# Mutating a nanobody against a Eubacteriales Hpt domain

The target was an Hpt (histidine phosphotransfer) domain from Eubacteriales. Its binding site was mostly helical, with a patch of methionines and phenylalanines bordered by basic residues, and a more polar stretch alongside.

Target sequence: MNKERYDRLTAAGIQIEEALERFMDSEAMFERFLGKFLEDETYRQLKEALEKGDIETSIMKSHTLKGVTGNLSMKPLYQLTSRQVELLRAGQLEEARELMADIDRAYEETAGALKE

Starting nanobody: EVQLLESGGGEVQPGGSLRLSCAASGFTGEIIIESWYRQAPGKQREWVSVIDEDGYTVYAESVKGRFTISRDNAKNTLYLQMSSLRAEDTAVYYCAKLGADGDDDEGRLKNYWGQGTLVTVKP

Backbone model:
């Protein structure tokens, strides 16, 4: 990983050193899983479930996205999805929907940094 | 309790071959990444090779073309085939795995380590 990419991903809130320790110090494996994140449908499926008011699916997809972003050390997304899971499990669907705007912005920032 | 047990270490002449095995037990969740590390006397532990759940493999530059990581899912066993061994390959070799704890509500991945097996390449 070159310095420009390292700095860009760090500025987007990815804690690369923490993630590399989890990925056994393999930059190549970490980069592979970052690519898998860009292909992952969970974010889109979460948005659809929230729009439909499908609380059970929303809990499942929000929790999955929390796990994926936690494992990749994507701190802004991890913190937001952690909060959204709590809201959904407490039955607070409208507050979870309101939080989705923040999740959308964090997702766009994170995914944009990965694509560059 | 998750347990990883390495075996297959020993003494070998330069240019020789060894096959290391890592038997796993006690996993309650999905294993995502499986790897080999090594630690030579007086040195820091270094990564050797990894294999992911799709079978994608990566090797440290120092072992490319000489070492092959593989696994047998039916036996729940990870392998490292080492060939063209050199004196600098002398180390304790560790099995390590990244996997989900099936009891963790957050789906957090954890690292699990074996106790190691010694490989000595004689001068």
């Amino acid at each position: 990983m070159n310095k420009e990419r390292y700095d860009r991903l760090t500025a987007a809130g990815i804690q690369i050193e923490e993630a590399l320790e989890r990925f056994m110090d393999s930059e190549a494996m970490f980069e592979r899983f970052l690519g898998k994140f860009l292909e992952d449908e969970t974010y889109r499926q979460l948005k659809e479930a929230l729009e439909k008011g499908d609380i059970e699916t929303s809990i499942m997809k929000s929790h999955t996205l929390k796990g994926v972003t936690g494992n990749l050390s994507m701190k802004p997304l991890y913190q937001l999805t952690s909060r959204q899971v709590e809201l959904l499990r407490a039955g607070q669907l409208e507050e979870a929907r309101e939080l989705m705007a923040d999740i959308d912005r964090a997702y766009e920032e994170t995914a944009g940094a990965l694509k560059e | 309790e998750v347990q990883l047990l390495e075996s297959g270490g020993g003494e070998v002449q330069p240019g020789g071959s060894l096959r290391l095995s890592c038997a796993a037990s006690g996993f309650t969740g999905e294993i995502i990444i499986e790897s080999w590390y090594r630690q030579a006397p007086g040195k820091q532990r270094e990564w050797v090779s990894v294999i992911d759940e799709d079978g994608y493999t990566v090797y440290a530059e120092s072992v490319k073309g000489r070492f092959t990581i593989s696994r047998d899912n039916a036996k729940n066993t990870l392998y490292l085939q080492m060939s063209s061994l050199r004196a600098e390959d002398t180390a304790v070799y560790y099995c390590a795995k990244l996997g989900a704890d099936g009891d963790d509500d957050e789906g957090r991945l954890k690292n699990y380590w074996g106790q190691g097996t010694l490989v000595t390449v004689k001068p």

All structures and binding outcomes here were computed, and none came from an assay. Numbering is sequential along each chain and follows no antibody scheme. Each variant was made from, and compared with, the best design at that point, called the baseline.

## The CDR2 edge and the acidic pair in CDR3

Y56M replaced a CDR2 tyrosine that lay against the target's Met29 and Arg32. The variant was predicted to bind less strongly and was dropped. It could not be placed reliably on the target, so any reason is a guess, but a flat ring may have covered those side chains better than a flexible methionine.

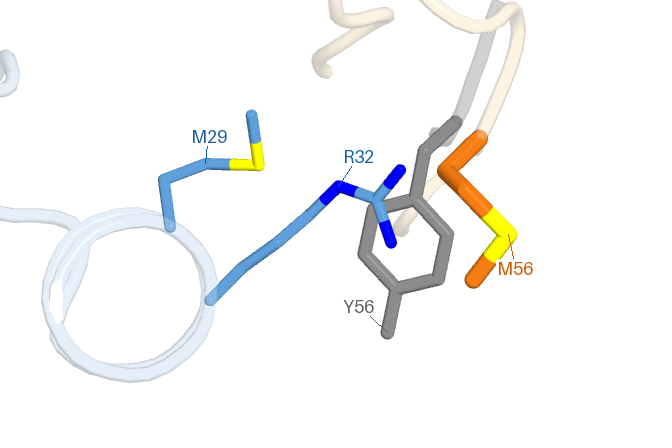
Y56M beside target Met29 and Arg32, with the old side chain in gray, the new one in orange and target residues in blue. In every panel, a dashed line is a polar contact in that particular model; the text follows the consensus of the predictions, so the two can differ.

D105N changed a CDR3 aspartate that made a salt bridge with target Arg89 and a backbone hydrogen bond to target His63. When introduced into the binder, it impaired predicted binding and was not kept. No dependable binding mode emerged. Asparagine is about the same size but neutral, which suggests that the charge mattered.

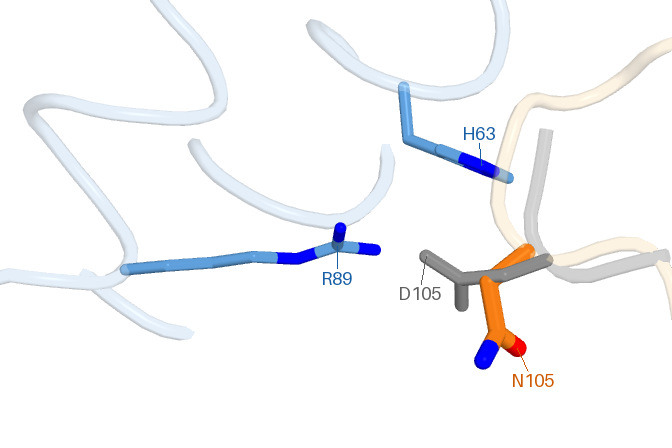
D105N with target His63 and Arg89.

D105E/E106D swapped that aspartate with its CDR3 neighbor, Glu106, which rested on and paired with target Lys66 and hydrogen-bonded to target Tyr78. The swap left modelled binding about as it was, and the starting design remained the baseline. Glu105 kept the His63 and Arg89 interactions, while Asp106 kept only the Lys66 salt bridge. Retaining both charges was probably enough in this setting.

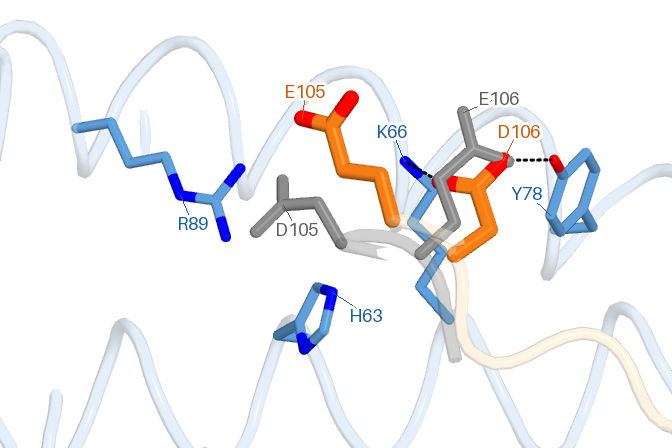
D105E/E106D with target His63, Lys66, Tyr78 and Arg89.

## Along CDR3, with mutations in CDR2

V58L/E106D/R108L combined the shorter acid at 106 with mutations of Val58 in CDR2, which sat against target Ala28, and Arg108 in CDR3, which only grazed target Asn71 and Tyr78. This variant was predicted to associate more readily than the baseline, and replaced it.

Leu108 settled onto target Gly70 and Asn71, and the binder's Gly107 gained a backbone hydrogen bond to Asn71. Leu58 and Asp106 made only glancing contact, while Tyr56 lost target Met29 and Asp105 lost its bond to target His63. A leucine plausibly suited the exposed helix surface at a glycine, though its share of the gain was not isolated.

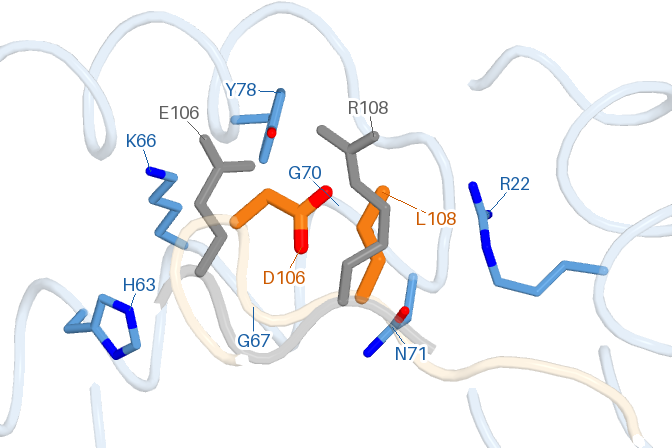
E106D and R108L with target Arg22, His63, Lys66, Gly67, Gly70, Asn71 and Tyr78.

Y56R/G107D/Y112L altered Tyr56, now resting on target Arg32, along with Gly107, bonded to Asn71, and Tyr112, a CDR3 residue with no lasting target contact. With these mutations, predicted engagement was severely impaired, and they were discarded. No reliable complex was obtained. An arginine beside Arg32 could have been repelled, and the loop may have needed glycine's flexibility, but the causes could not be separated.

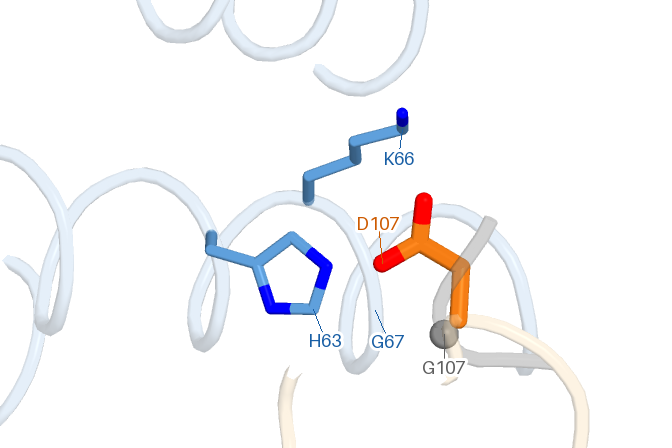
G107D with target His63, Lys66 and Gly67, shown with the variant laid onto the earlier design's pose.

D105L/D106M/N111F made three CDR3 positions hydrophobic. In this baseline both aspartates brushed target Lys66, and Asp106 also brushed Tyr78, while Asn111 touched target Met24 and hydrogen-bonded to the backbone of target Arg22. The variant was predicted to bind far less strongly and was set aside. Its placement was uncertain. Removing two acids near a basic surface was one likely cost, and the bulk at 111 may have been another.

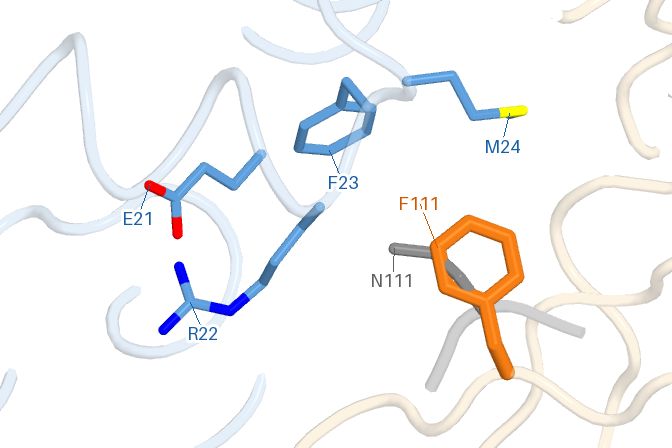
N111F with target Glu21, Arg22, Phe23 and Met24.

L109Y/N111S changed the same asparagine together with CDR3's Leu109, which lay on target Asn71 and made a backbone hydrogen bond to it. Introducing the pair improved computed binding and gave a new baseline. Tyr109 kept both Asn71 interactions and also reached target Arg22 and Phe23. Ser111 stayed against Met24 but lost the bond to Arg22. The ring's wider coverage was the likelier benefit, since aromatics pack well against both arginine and phenylalanine.

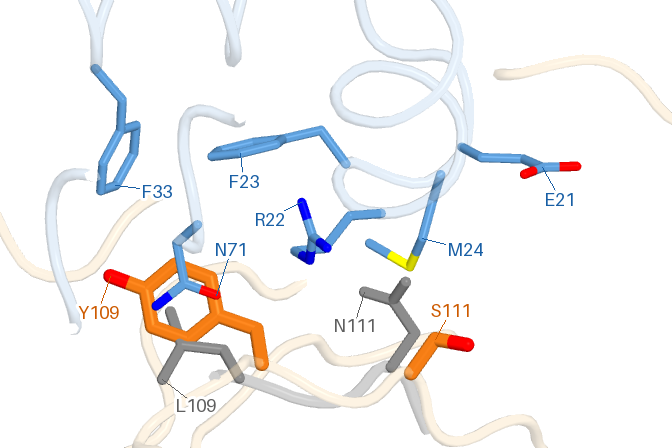
L109Y/N111S with target Glu21, Arg22, Phe23, Met24, Phe33 and Asn71.

K97F/D105G/Y109Q replaced that tyrosine and two other CDR3 residues. Lys97 skimmed target Met24, and Asp105 was once more engaged with target His63 and Arg89. The combination greatly weakened predicted binding and was dropped. There was no trustworthy structure to interpret, although losing both the ring and an acid could reasonably have contributed.

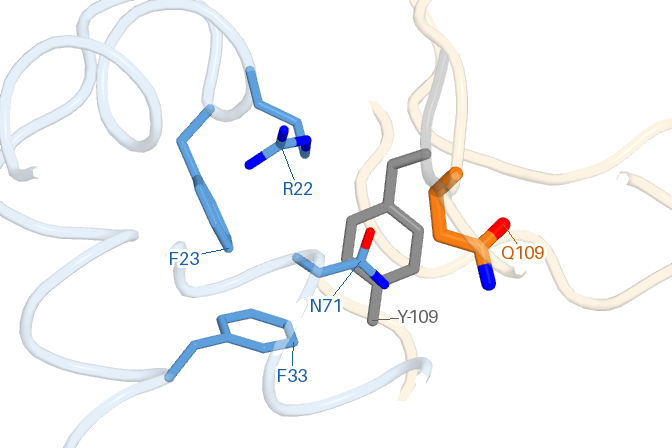
Y109Q with target Arg22, Phe23, Phe33 and Asn71.

G102P/D105E put proline at a CDR3 glycine with no steady target contact and lengthened the acid that engaged His63 and Arg89. The variant was predicted to associate far more readily and became the baseline.

Pro102 also stayed clear of the target, and Glu105 held only the backbone bond to His63 in this model. The gains appeared elsewhere: Asp106 hydrogen-bonded to target His63 and leaned on Lys66, and CDR1's Ile33 met target Met24. Proline may have stiffened the loop in a useful shape, or glutamate may have let its neighbor seat better. Neither was tested alone.

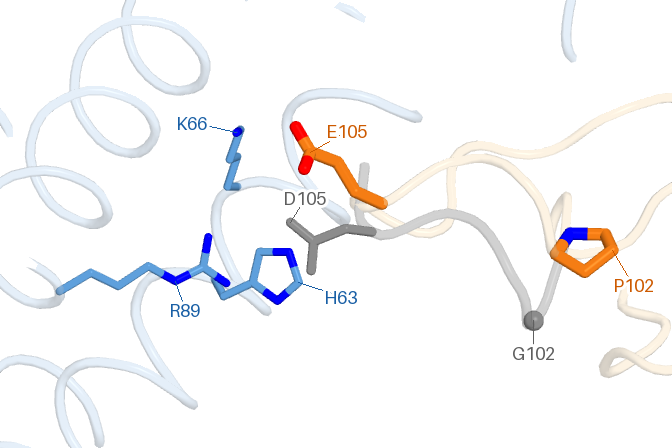
G102P/D105E with target His63, Lys66 and Arg89.

E105D/D106E restored the original order of the acids. Glu105 had its backbone bond to His63, and Asp106 had hydrogen bonds to His63 and Tyr78 plus packing and a salt bridge with Lys66. Once the binder took on this swap, its modelled engagement fell sharply, so the baseline stood.

Asp105 had no steady contact, Glu106 kept only the salt bridge and the Tyr78 bond, and Tyr109 came off target Arg22 and Phe23. The order of the acids had hardly mattered in the starting design, so the preferred lengths apparently depended on the surrounding loop.

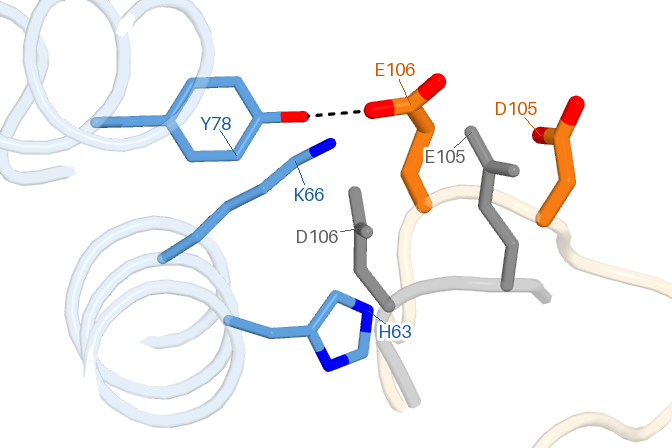
E105D/D106E with target His63, Lys66 and Tyr78.

## CDR2 and the helix around target Met29

V50F enlarged a CDR2 valine that touched only target Met29. The variant was predicted to bind more strongly and was carried forward. Phe50 spanned target Ala28, Met29 and Arg32, while the framework residues Tyr37 and Trp47 gained Met29 and Ala28, respectively. Ile33 lost target Phe23 and Met24. The ring probably filled space along this helix that valine had left open, outweighing that loss.

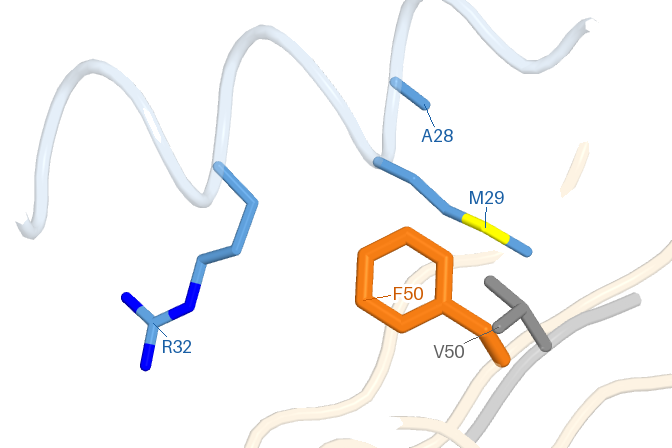
V50F with target Ala28, Met29 and Arg32.

F50V/L58G removed that ring and the side chain of Leu58, which only just reached target Ala28. Together the mutations impaired predicted binding and were not kept. Val50 touched Met29 alone, and Gly58 made no steady contact. Ile33 recovered its earlier partners, but Tyr37 and Trp47 lost packing. This fitted the value of the ring and left the effect of Gly58 unclear.

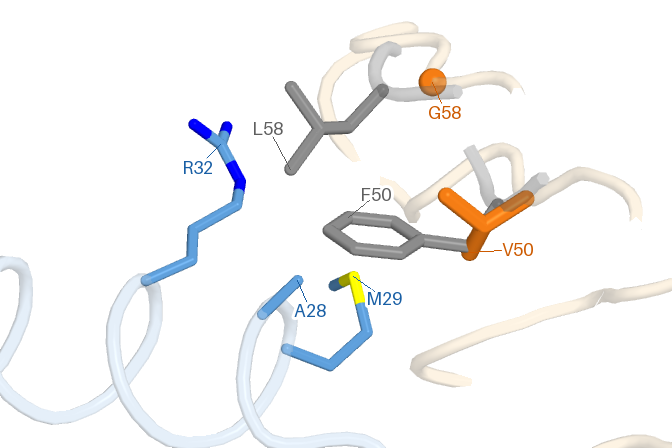
F50V/L58G with target Ala28, Met29 and Arg32.

## CDR3 around target Lys66 and Asn71, alongside CDR2

Y109S shrank the tyrosine lying across target Arg22, Phe23 and Asn71. This mutation weakened computed binding, so tyrosine stayed. Ser109 kept the backbone bond and added another hydrogen bond to Asn71, but the ring's packing was gone. The binder's acidic pair also lost its links to His63 and Arg89. The extra bond and some new packing elsewhere apparently could not replace a ring that helped position the loop.

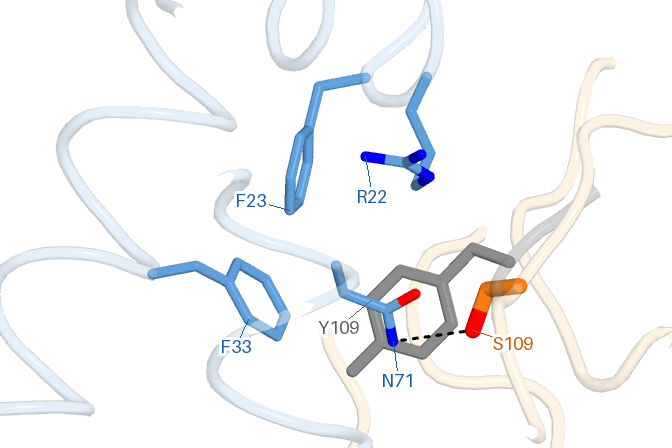
Y109S with target Arg22, Phe23, Phe33 and Asn71.

D106Y replaced the aspartate that linked target His63, Lys66 and Tyr78. The variant was expected to associate less readily than the baseline and was dropped. Tyr106 merely rested against Lys66, and both Glu105 and Gly107 lost their backbone bonds to the target. This polar spot seemed to favor a compact carboxylate over a large neutral ring.

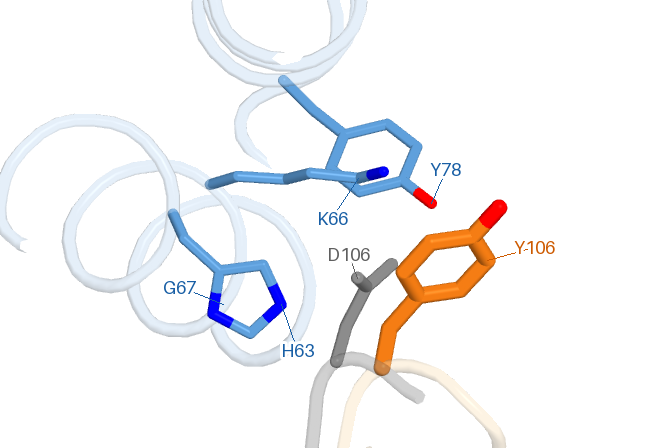
D106Y with target His63, Lys66, Gly67 and Tyr78.

L58I/G107S changed the CDR2 leucine grazing target Ala28 and the CDR3 glycine bonded to target Asn71. With both in place, predicted engagement was impaired, and neither was kept. Ile58 still grazed Ala28, whereas Ser107 lost the backbone bond and scarcely reached Asn71. Elsewhere, Tyr109 gained target Phe33 and Tyr37 lost Met29. The serine was the likelier cause, since glycine allows backbone shapes that other residues resist.

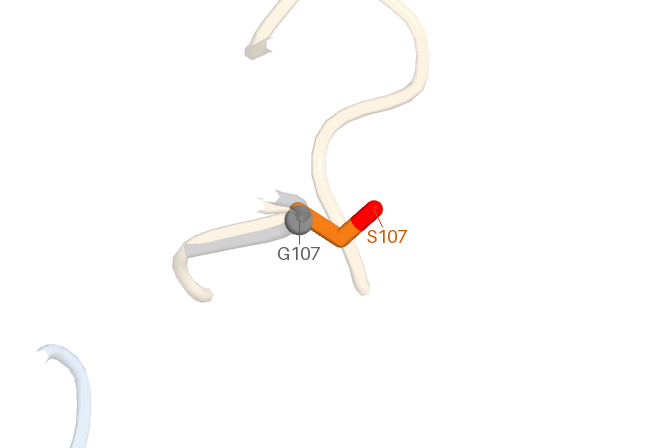
G107S, with no target residue close enough to be drawn.

F50V/L108R reverted the phenylalanine spanning target Ala28, Met29 and Arg32 and the leucine covering target Gly70 and Asn71. The variant was predicted to bind far less strongly and was discarded. Val50 again reached only Met29, framework packing receded, and CDR2's Glu53 lost a salt bridge to target Lys36. Arg108 touched Gly70 and hydrogen-bonded to Tyr78, but sat near the target's Arg22 and Lys75. Charge repulsion probably added to the cost of losing the ring.

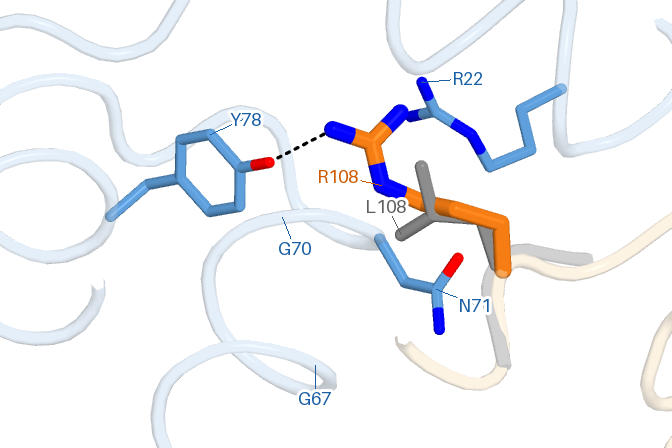
L108R with target Arg22, Gly67, Gly70, Asn71 and Tyr78.

## The interface as a whole

The best design carried V50F/V58L/G102P/D105E/E106D/R108L/L109Y/N111S. It was predicted to bind far better than the starting nanobody, with a confidently modelled interface.

Final sequence: EVQLLESGGGEVQPGGSLRLSCAASGFTGEIIIESWYRQAPGKQREWVSFIDEDGYTLYAESVKGRFTISRDNAKNTLYLQMSSLRAEDTAVYYCAKLGADPDDEDGLYKSYWGQGTLVTVKP

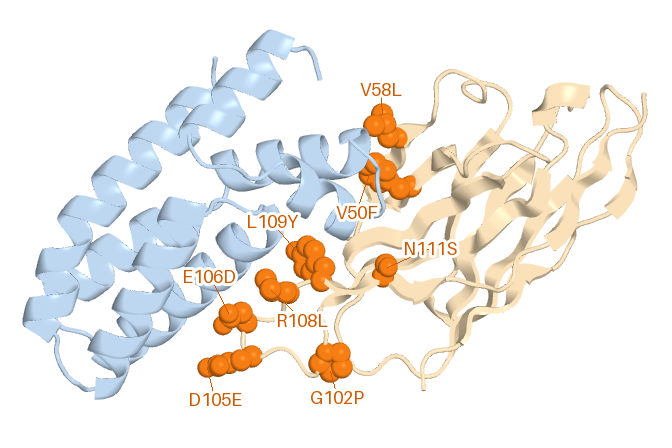
The final complex, with the target in pale blue, the binder in pale orange and side chains that differ from the start as orange spheres.

Over the target's hydrophobic patch, the predictions favored aromatic rings at binder positions 50 and 109, each supported by a single mutation. Phe50 covered Ala28, Met29 and Arg32, and Tyr109 joined Arg22 and Phe23 to Asn71. The binder's Ile32, Ile33, Tyr37, Trp47, Leu98 and Trp113 added packing, and its Asp52, Glu53 and Asp54 met the basic rim at target Arg32 and Lys36, though none of these was varied. Tyrosine was preferred to methionine at 56.

On the polar stretch, the predictions favored Glu105 followed by Asp106, facing target His63, Lys66, Tyr78 and Arg89. They also favored designs with Pro102 in the loop, Gly107 bonding to Asn71 and a nonpolar Leu108 over Gly70, although that evidence came only from combined mutations. They argued against shrinking the rings at 50 and 109, neutralizing either CDR3 acid, adding a side chain at 107, or placing positive charge beside the target's arginines and lysines.